# Reading a Tyrosine-Centred Binding Site, One Substitution at a Time

What should a small protein do with a tyrosine that sits in a loop at the heart of its binding site? It can pack against the flat aromatic ring, hydrogen-bond to the hydroxyl group, or reach the backbone beside it. Our target, a CENP-V/GFA domain-containing protein from Gammaproteobacteria, poses that question.

Target sequence: MENIKGSCLCGSVEYEIVDDLKYAGYCHCSECRRWTGSPFSASGGVAATDFTLLKGKEHLKSYKKGVNSDAYFCQQCSSMVYGDVPDYGMTYVLLGTLDTSPTLRPQWHIYTDYKVDWFEISDNLPQHKENIT

Starting binder: MEKIDRPARYEAPGYTLFSDMVIINNSGKIAVVFTILDEDGETQLSMISVARDEKGNYSPLIMLANADELGLDVEKIKERAYEIADEILEELNQ

Predicted complex (target, then binder):
């Protein structure tokens, strides 16, 4: 099983993950919409030790989402690339930054109560108005 | 952060937990990353990670948005994950 590489738009930040996502899904909450400028974020999480930053640590800018979580952006091109939850040993990546497809595909939509009305979900995945965690 | 490679399976009614990764940070806190598998241990349903704080209390990060549809009791899954994390911590201290 090969590692999957990912990068920001300009290529200054590169990473890889083991192809062993613990989850993948779509989040329609307003924060995720604003992060991405899109109807939702598509993200997937790995154990933190399955994520390796290959290049561009000096180009990363962080945004603190809370005491236990940071989101990371390339300061050159402003791409959001990944985030971490280090107390829990987890790193998540935005799936759109991966060069090849992960084995685990998105499994659900969450926070659909905040979905924009100009986007229509057309898949058959489970939809949840909120997250149960 | 120190990774400890000891994968194991823990069966329960309605699901199996697989301890993918055990992490010990420099302050001695344990976190265990589990894959939540179906009862047969074949299908990946989601994940739970549990972290122990300085006072010995556990808190979870869980991404199981469809527990009701699967007939799973999230609170019982959390409790089982905490028990396993304690067992792992005790084994590591021997």
């Amino acid at each position: 099983m090969e590692n999957i590489k990912g990068s920001c738009l300009c290529g200054s930040v590169e990473y890889e993950i083991v192809d062993d996502l613990k989850y993948a899904g779509y989040c329609h909450c307003s924060e995720c919409r604003r992060w991405t400028g899109s109807p939702f974020s598509a993200s997937g999480g790995v154990a933190a030790t399955d994520f390796t930053l290959l290049k561009g640590k000096e180009h990363l800018k962080s945004y603190k989402k809370g005491v236990n979580s940071d989101a990371y952006f390339c300061q050159q091109c402003s791409s959001m690339v990944y985030g971490d939850v280090p107390d829990y040993g987890m790193t998540y990546v935005l799936l759109g930054t991966l060069d090849t497809s992960p084995t685990l595909r998105p499994q659900w939509h969450i926070y659909t109560d905040y979905k924009v009305d100009w986007f229509e979900i057309s898949d058959n995945l489970p939809q949840h108005k909120e997250n149960i965690t | 952060m120190e990774k400890i490679d000891r994968p194991a399976r823990y069966e329960a009614p309605g699901y199996t937990l697989f301890s993918d990764m055990v992490i010990i940070n420099n302050s001695g806190k344990i976190a265990v990353v589990f894959t939540i598998l179906d009862e047969d241990g074949e299908t990946q349903l989601s994940m739970i990670s549990v972290a122990r704080d300085e006072k010995g209390n556990y808190s979870p990060l869980i991404m199981l948005a469809n527990a009701d549809e699967l007939g799973l009791d999230v609170e019982k899954i959390k409790e089982r994950a905490y028990e396993i994390a304690d067992e792992i911590l005790e084994e590591l201290n021997q």

The tyrosine is target Tyr88. In the starting model, binder Ala31, Ser49, Ala51 and Leu61 pack on it, and Ser59 hydrogen-bonds to it. Around it lie target Asp87, Met90, Lys22 and Trp108. Every verdict on binding below comes from a predicted interface score, and the structures are modelled too; nothing here has been measured. Each candidate is compared with the baseline, the best design so far.

## Thr133 and the Pro86–Asp87 loop

Problem: Binder Ile62, on strand 6, packs on target Thr133 and hydrogen-bonds to it through its backbone. What happens with Ile62 to Leu, a substitution that keeps the size but changes the branching?

Solution: It is predicted to be beneficial, and Leu62 joins the baseline. Oddly, the new side chain makes only light contact with target Ile132 and Thr133, and the backbone hydrogen bond is no longer seen. The contacts do not explain the gain.

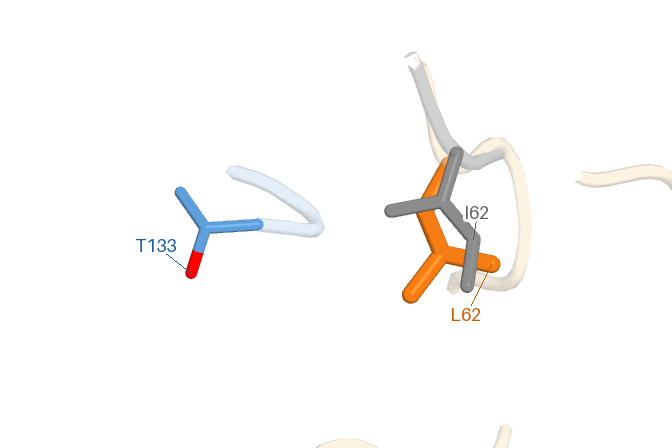
Ile62 to Leu beside target Thr133, with the old side chain in gray, the new one in orange and the target residue in blue. In every panel, a dashed line is a polar contact in that particular model; the description keeps to bonds found in a majority of the models.

Problem: Binder Asn25, on strand 3, uses its side chain to hydrogen-bond to the backbone of target Pro86 and to Asp87. Can Asn25 to Asp, nearly identical in shape, do the same job?

Solution: Predicted binding is weaker, so Asn25 stays. Asp25 now sits close to target Asp87, and binder Lys29 loses its packing on that same residue. Two negative charges side by side probably repel each other.

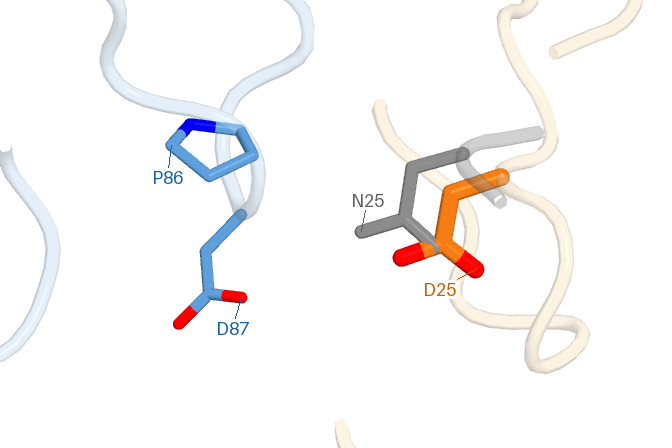
Asn25 to Asp, with target Pro86 and Asp87.

## The Tyr88 surface

Problem: Binder Pro60, on strand 6, only grazes target Tyr88. Does Pro60 to His, which brings in an aromatic ring, change the picture?

Solution: It is predicted to be neutral, and the baseline is unchanged. His60 grazes Tyr88 just as lightly, which fits a position at the margin of the interface.

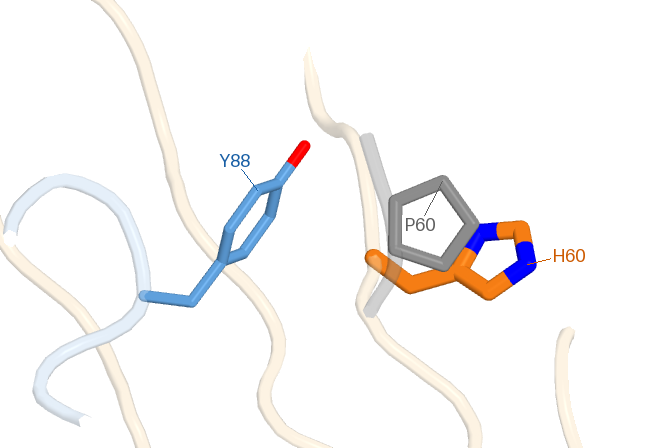
Pro60 to His, with target Tyr88.

Problem: Binder Ser49, on strand 5, packs on target Tyr88, and its side chain hydrogen-bonds to that residue's backbone. What if Ser49 to Asp puts a larger, charged group there?

Solution: The candidate scores far below the baseline, which keeps its serine. The model no longer settles on a trustworthy placement, so no new contacts can be read. A plausible reason is that this spot against the tyrosine suits a small, uncharged side chain.

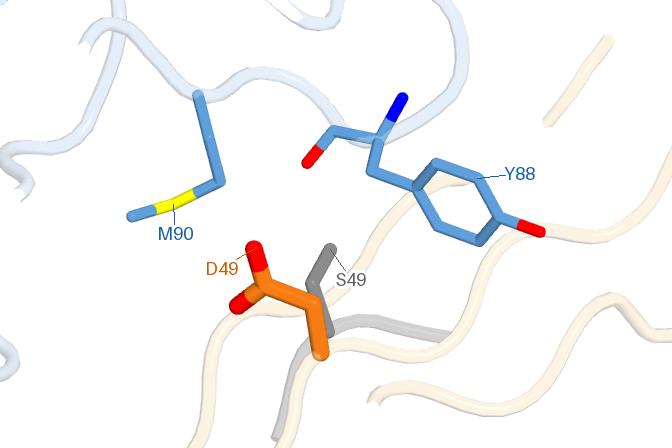
Ser49 to Asp, laid onto the earlier design's pose, with target Tyr88 and Met90.

Problem: Two substitutions arrive together. Binder Leu45, on strand 5, hydrogen-bonds through its backbone to target Gln107; Leu61, on strand 6, packs on target Tyr88 and Met90. What do Leu45 to Arg and Leu61 to Gly do as a pair?

Solution: The pair is predicted to be strongly deleterious, and neither change is kept. Again there is no dependable placement to inspect. Glycine has no side chain to cover Tyr88 and Met90, which may contribute, but the pair cannot tell us how the blame divides.

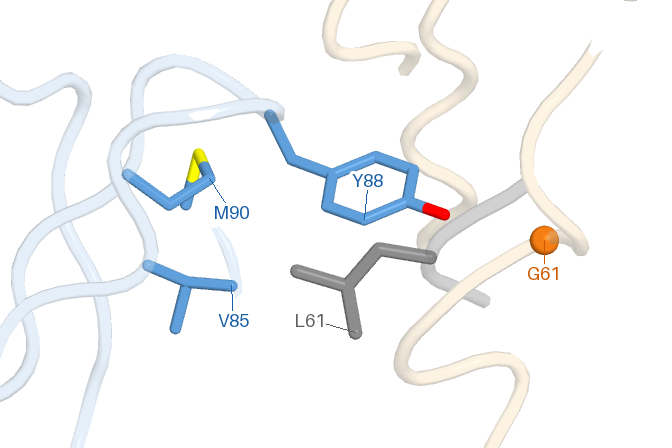
Leu61 to Gly, laid onto the earlier design's pose, with target Val85, Tyr88 and Met90.

## From Trp108 to Lys22

Problem: Binder Met63, on strand 6, packs on target Tyr23, Trp108 and Ile132, while neighbouring Leu64 touches Ile132 lightly. Can Met63 to Phe and Leu64 to Met, made together, hold this greasy patch?

Solution: By the score, the candidate is on a par with the baseline, which stands. Phe63 packs on the same three target residues, and Met64 still touches Ile132. One large hydrophobic side chain seems able to stand in for another here.

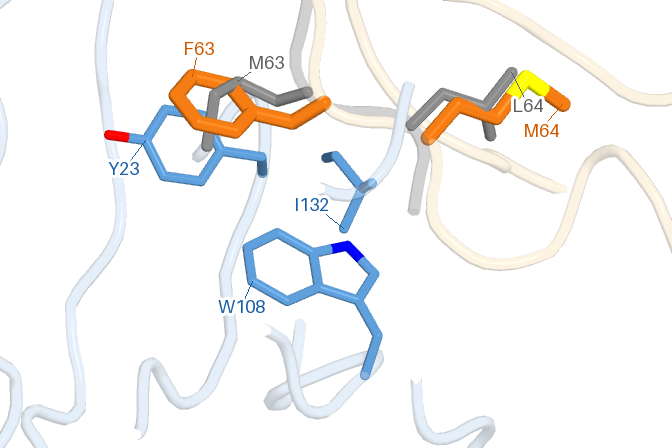
Met63 to Phe and Leu64 to Met, with target Tyr23, Trp108 and Ile132.

Problem: Binder Asp5, on strand 1, has no steady contact with the target. Ser46, on strand 5, lightly touches target Lys22, Tyr23 and Gln107. What follows from Asp5 to Glu together with Ser46 to Gly?

Solution: The double candidate is superior by the score, so Glu5 and Gly46 are carried forward with Leu62. Glu5 still makes no steady contact, and Gly46 keeps only light touches on Lys22 and Gln107. Elsewhere, binder Lys3 gains a salt bridge with target Asp50, an attraction of opposite charges that may help. Which substitution matters remains open.

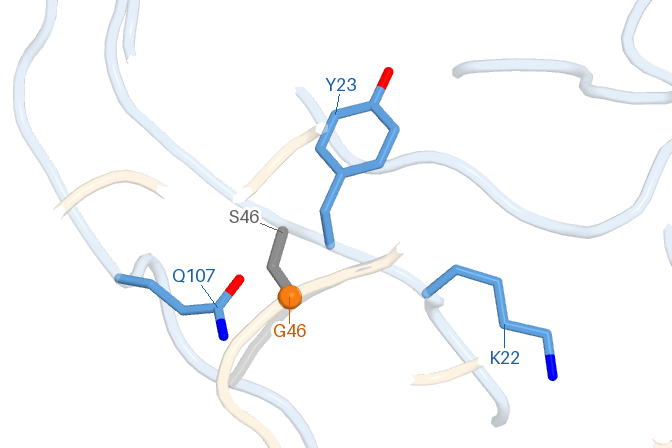
Ser46 to Gly, with target Lys22, Tyr23 and Gln107.

Problem: Binder Leu64 now lightly touches target Trp108, Ile132 and Thr133. Does Leu64 to Val, a trim in size, cost anything?

Solution: It is predicted to be neutral, and Leu64 remains. Val64 touches the same three residues, though the backbone hydrogen bond from binder Leu45 to target Gln107 disappears. With contacts this light, a slightly smaller hydrophobic side chain may simply matter little.

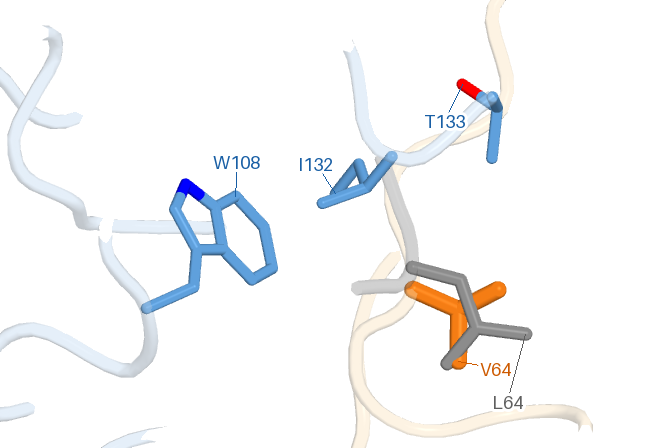
Leu64 to Val, with target Trp108, Ile132 and Thr133.

Problem: Now keep Leu64 to Val and add Met21 to Val. Binder Met21, on strand 3, packs on target Ala47. Can both positions shrink at once?

Solution: The score barely moves, and the baseline holds. Val21 touches target Ala47 and Thr49 only lightly, Val64 keeps its light contacts, the Leu45 backbone bond to Gln107 is lost, and Leu61 no longer packs on Met90. Contacts thin out without a clear predicted penalty, and the model does not show why.

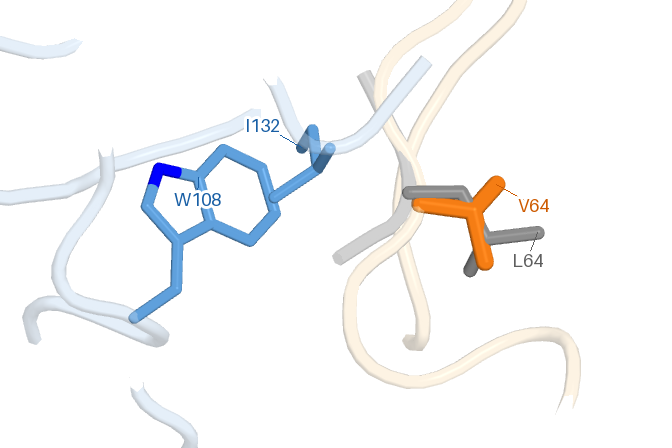
Leu64 to Val, with target Trp108 and Ile132.

## Asp87, Thr49 and Gln107

Problem: Binder Lys29, on strand 4, packs on target Asp87 and forms a salt bridge with it. What does Lys29 to Gln, which removes the positive charge, do?

Solution: Perhaps surprisingly, it is predicted to be neutral; Lys29 stays in the baseline. Gln29 has no steady contact, and binder Ile23 stops packing on target Ala47. Meanwhile, binder Asn25 packs on Asp87 and its side chain hydrogen-bonds to that residue's backbone, which may offset the lost salt bridge.

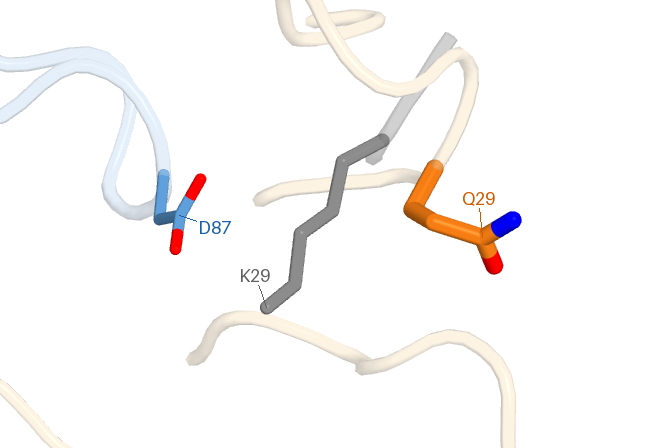
Lys29 to Gln, with target Asp87.

Problem: Binder Glu2, on strand 1, lightly touches target Thr49, and Leu45 hydrogen-bonds through its backbone to target Gln107. How does the pair Glu2 to Phe and Leu45 to Met fare?

Solution: Predicted binding is about the same, so neither is adopted. Phe2 finds no steady partner, while Met45 lightly touches target Gln107 and Trp108 without the backbone bond. Leucine and methionine are both hydrophobic and similar in size, which may be why so little changes.

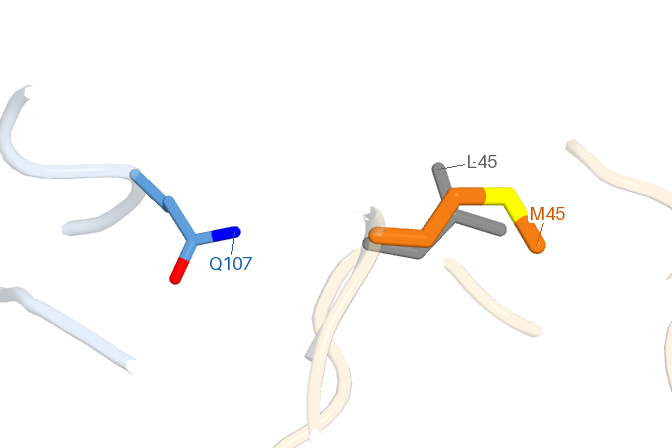
Leu45 to Met, with target Gln107.

Problem: Binder Gln44, in a loop, is busy. Its side chain hydrogen-bonds to the backbone of target Leu21 and Lys22, it packs on Leu104, and its own backbone bonds to Gln107. Can Gln44 to His cover all that?

Solution: It scores level with the baseline, which keeps glutamine. His44 hydrogen-bonds to the backbone of Lys22 and to Gln107, and packs on Lys22 and Leu104; binder Ile23 also gains packing on target Thr49. Histidine is likewise polar and can hydrogen-bond, so it probably replaces most of what glutamine offers.

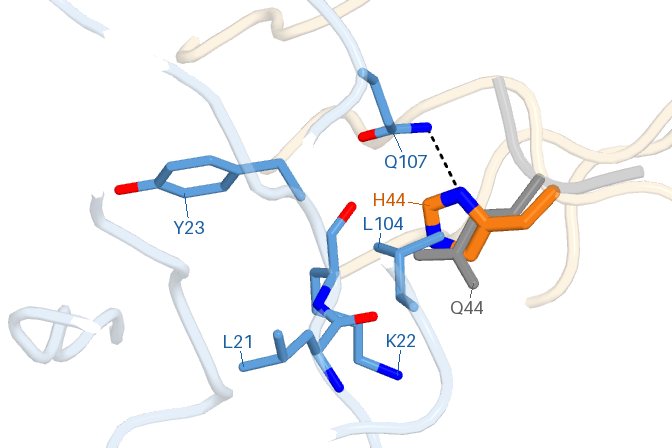
Gln44 to His, with target Leu21, Lys22, Tyr23, Leu104 and Gln107.

## Tyr88 and its surroundings

Problem: Binder Leu61 packs on target Tyr88 and Met90. Is Leu61 to Val, still hydrophobic but smaller, enough?

Solution: It is predicted to weaken binding, and leucine is retained. Val61 packs on Tyr88 but not Met90, and binder Ser49 loses its packing on Tyr88. The smaller side chain probably leaves this patch less well filled.

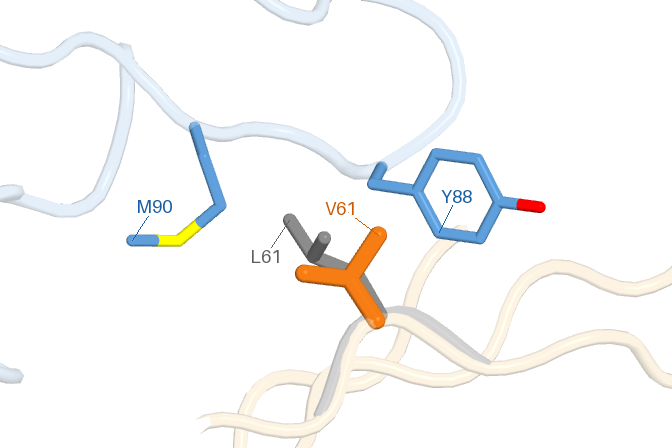
Leu61 to Val, with target Tyr88 and Met90.

Problem: Binder Glu2 grazes target Thr49. Does Glu2 to Arg, a full reversal of charge, matter?

Solution: The prediction is neutral, and the baseline does not change. Arg2 grazes Thr49 as before, while binder Ile23 trades packing on target Ala47 for packing on Thr49. A residue with so little contact likely has little influence.

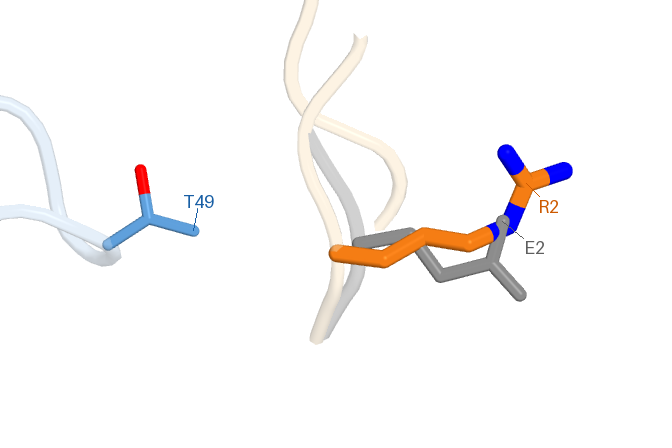
Glu2 to Arg, with target Thr49.

Problem: In the baseline, binder Asn25 hydrogen-bonds through its side chain to the backbone of target Pro86, and Leu64 lightly touches Trp108, Ile132 and Thr133. What do Asn25 to Glu and Leu64 to Phe bring together?

Solution: The candidate is far inferior by the score, and both are dropped. Glu25 packs on Pro86 and hydrogen-bonds to the backbone of Asp87, yet its negative charge lies near that aspartate's. Phe64 touches only Ile132. Binder Asp20 loses its salt bridge with target Lys22, and the backbone bonds from Gln44 and Leu45 to Gln107 vanish. Charge repulsion at position 25 is a reasonable suspect, though the pair does not isolate it.

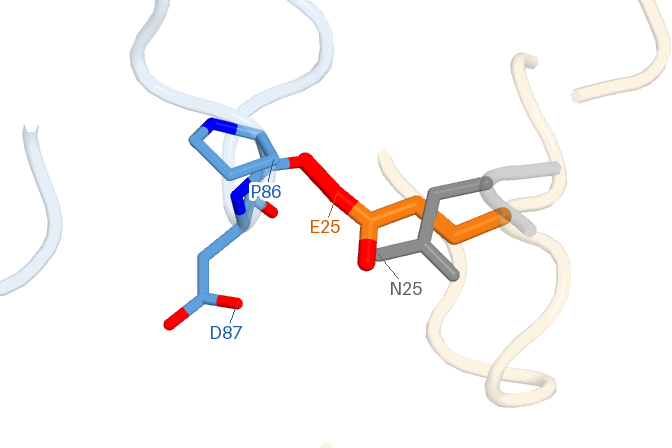
Asn25 to Glu, with target Pro86 and Asp87.

Problem: Binder Gly46, on strand 5, lightly touches target Lys22 and Gln107. Can Gly46 to Pro take its place?

Solution: This substitution is predicted to be severely deleterious, so glycine stays. No reliable placement emerges. Proline is rigid and lacks the backbone hydrogen that strands often use for bonding, so it may disturb the strand itself.

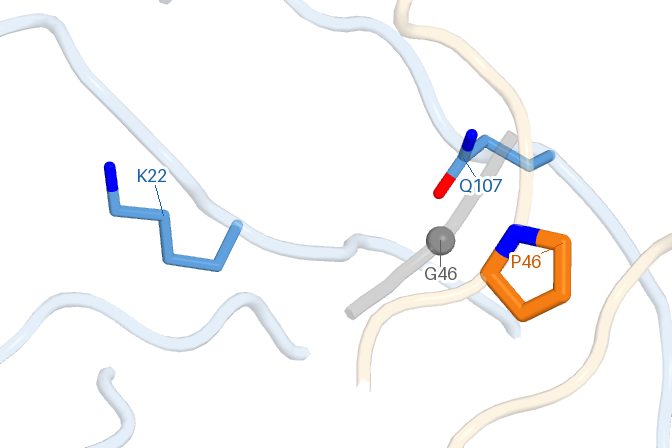
Gly46 to Pro, with target Lys22 and Gln107.

Problem: Binder Ile23, on strand 3, packs on target Ala47 and Gly89, while Asn25 bonds to the backbone of Pro86. What becomes of them with Ile23 to Asp and Asn25 to Tyr?

Solution: Predicted binding is much weaker, and the baseline stands. Tyr25 still hydrogen-bonds to the Pro86 backbone, but Asp23 only brushes target Thr49 and Gly89. Binder Met21 gains packing on Thr49 and Thr35 a hydrogen bond to Lys22, while Met1 loses its packing on Ala48, and the salt bridges from Lys3 to Asp50 and Asp20 to Lys22 are gone. A charge replacing a hydrophobic side chain may be costly here, but the two changes are not separated.

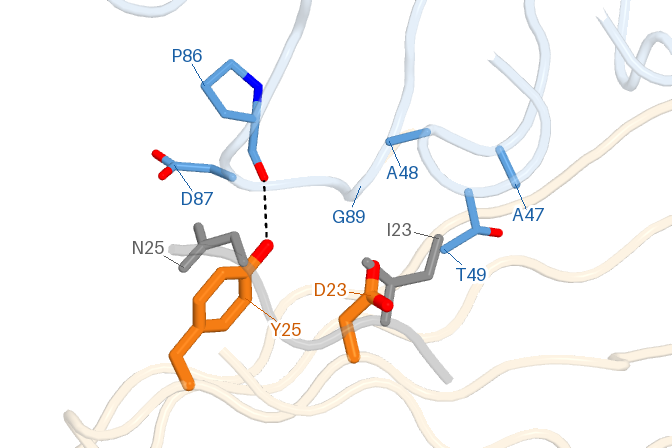
Ile23 to Asp and Asn25 to Tyr, with target Ala47, Ala48, Thr49, Pro86, Asp87 and Gly89.

## The final complex

The best design is therefore the baseline carrying Ile62 to Leu, Asp5 to Glu and Ser46 to Gly. It scores far above the starting binder, with a confidently predicted interface.

Final binder: MEKIERPARYEAPGYTLFSDMVIINNSGKIAVVFTILDEDGETQLGMISVARDEKGNYSPLLMLANADELGLDVEKIKERAYEIADEILEELNQ

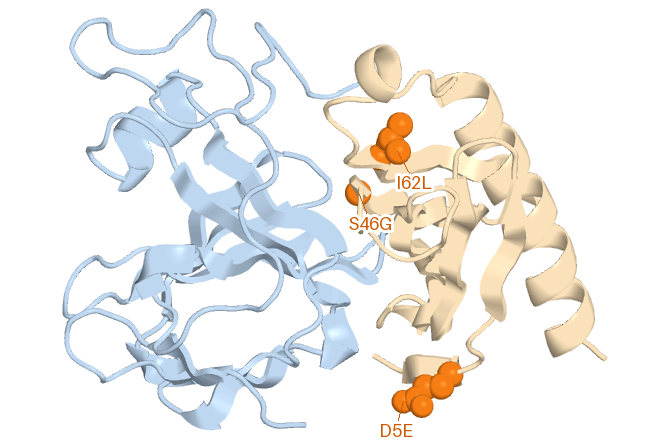
The whole final complex, with the target in pale blue, the binder in pale orange and the side chains that differ from the start as orange spheres.

## What this target wants from a binder

The predictions favor close cover for target Tyr88. At binder position 61, leucine is preferred to the smaller valine; glycine also fared badly, though alongside another change. Position 49 favors small, uncharged serine over aspartate. Ala31, Ala51 and Ser59 also meet the tyrosine, but were never varied.

Near target Asp87, position 25 favors neutral asparagine. Aspartate is predicted to be worse, and glutamate appears in a much weaker pair, so added negative charge is best avoided. The salt bridge from Lys29 looks dispensable.

Beside Tyr23 and Trp108, position 63 wants a large hydrophobic side chain, methionine or phenylalanine. Position 44 wants a polar one that can hydrogen-bond, glutamine or histidine. Ile23 is probably best left hydrophobic, though its aspartate was tested only in a pair. At position 46, glycine is acceptable and proline is to be avoided.

Leucine at 62 is favored for reasons the contacts do not reveal. Positions 2, 60 and 64 touch the target lightly and tolerate most of the changes tried, so they seem to offer less leverage than the residues around Tyr88.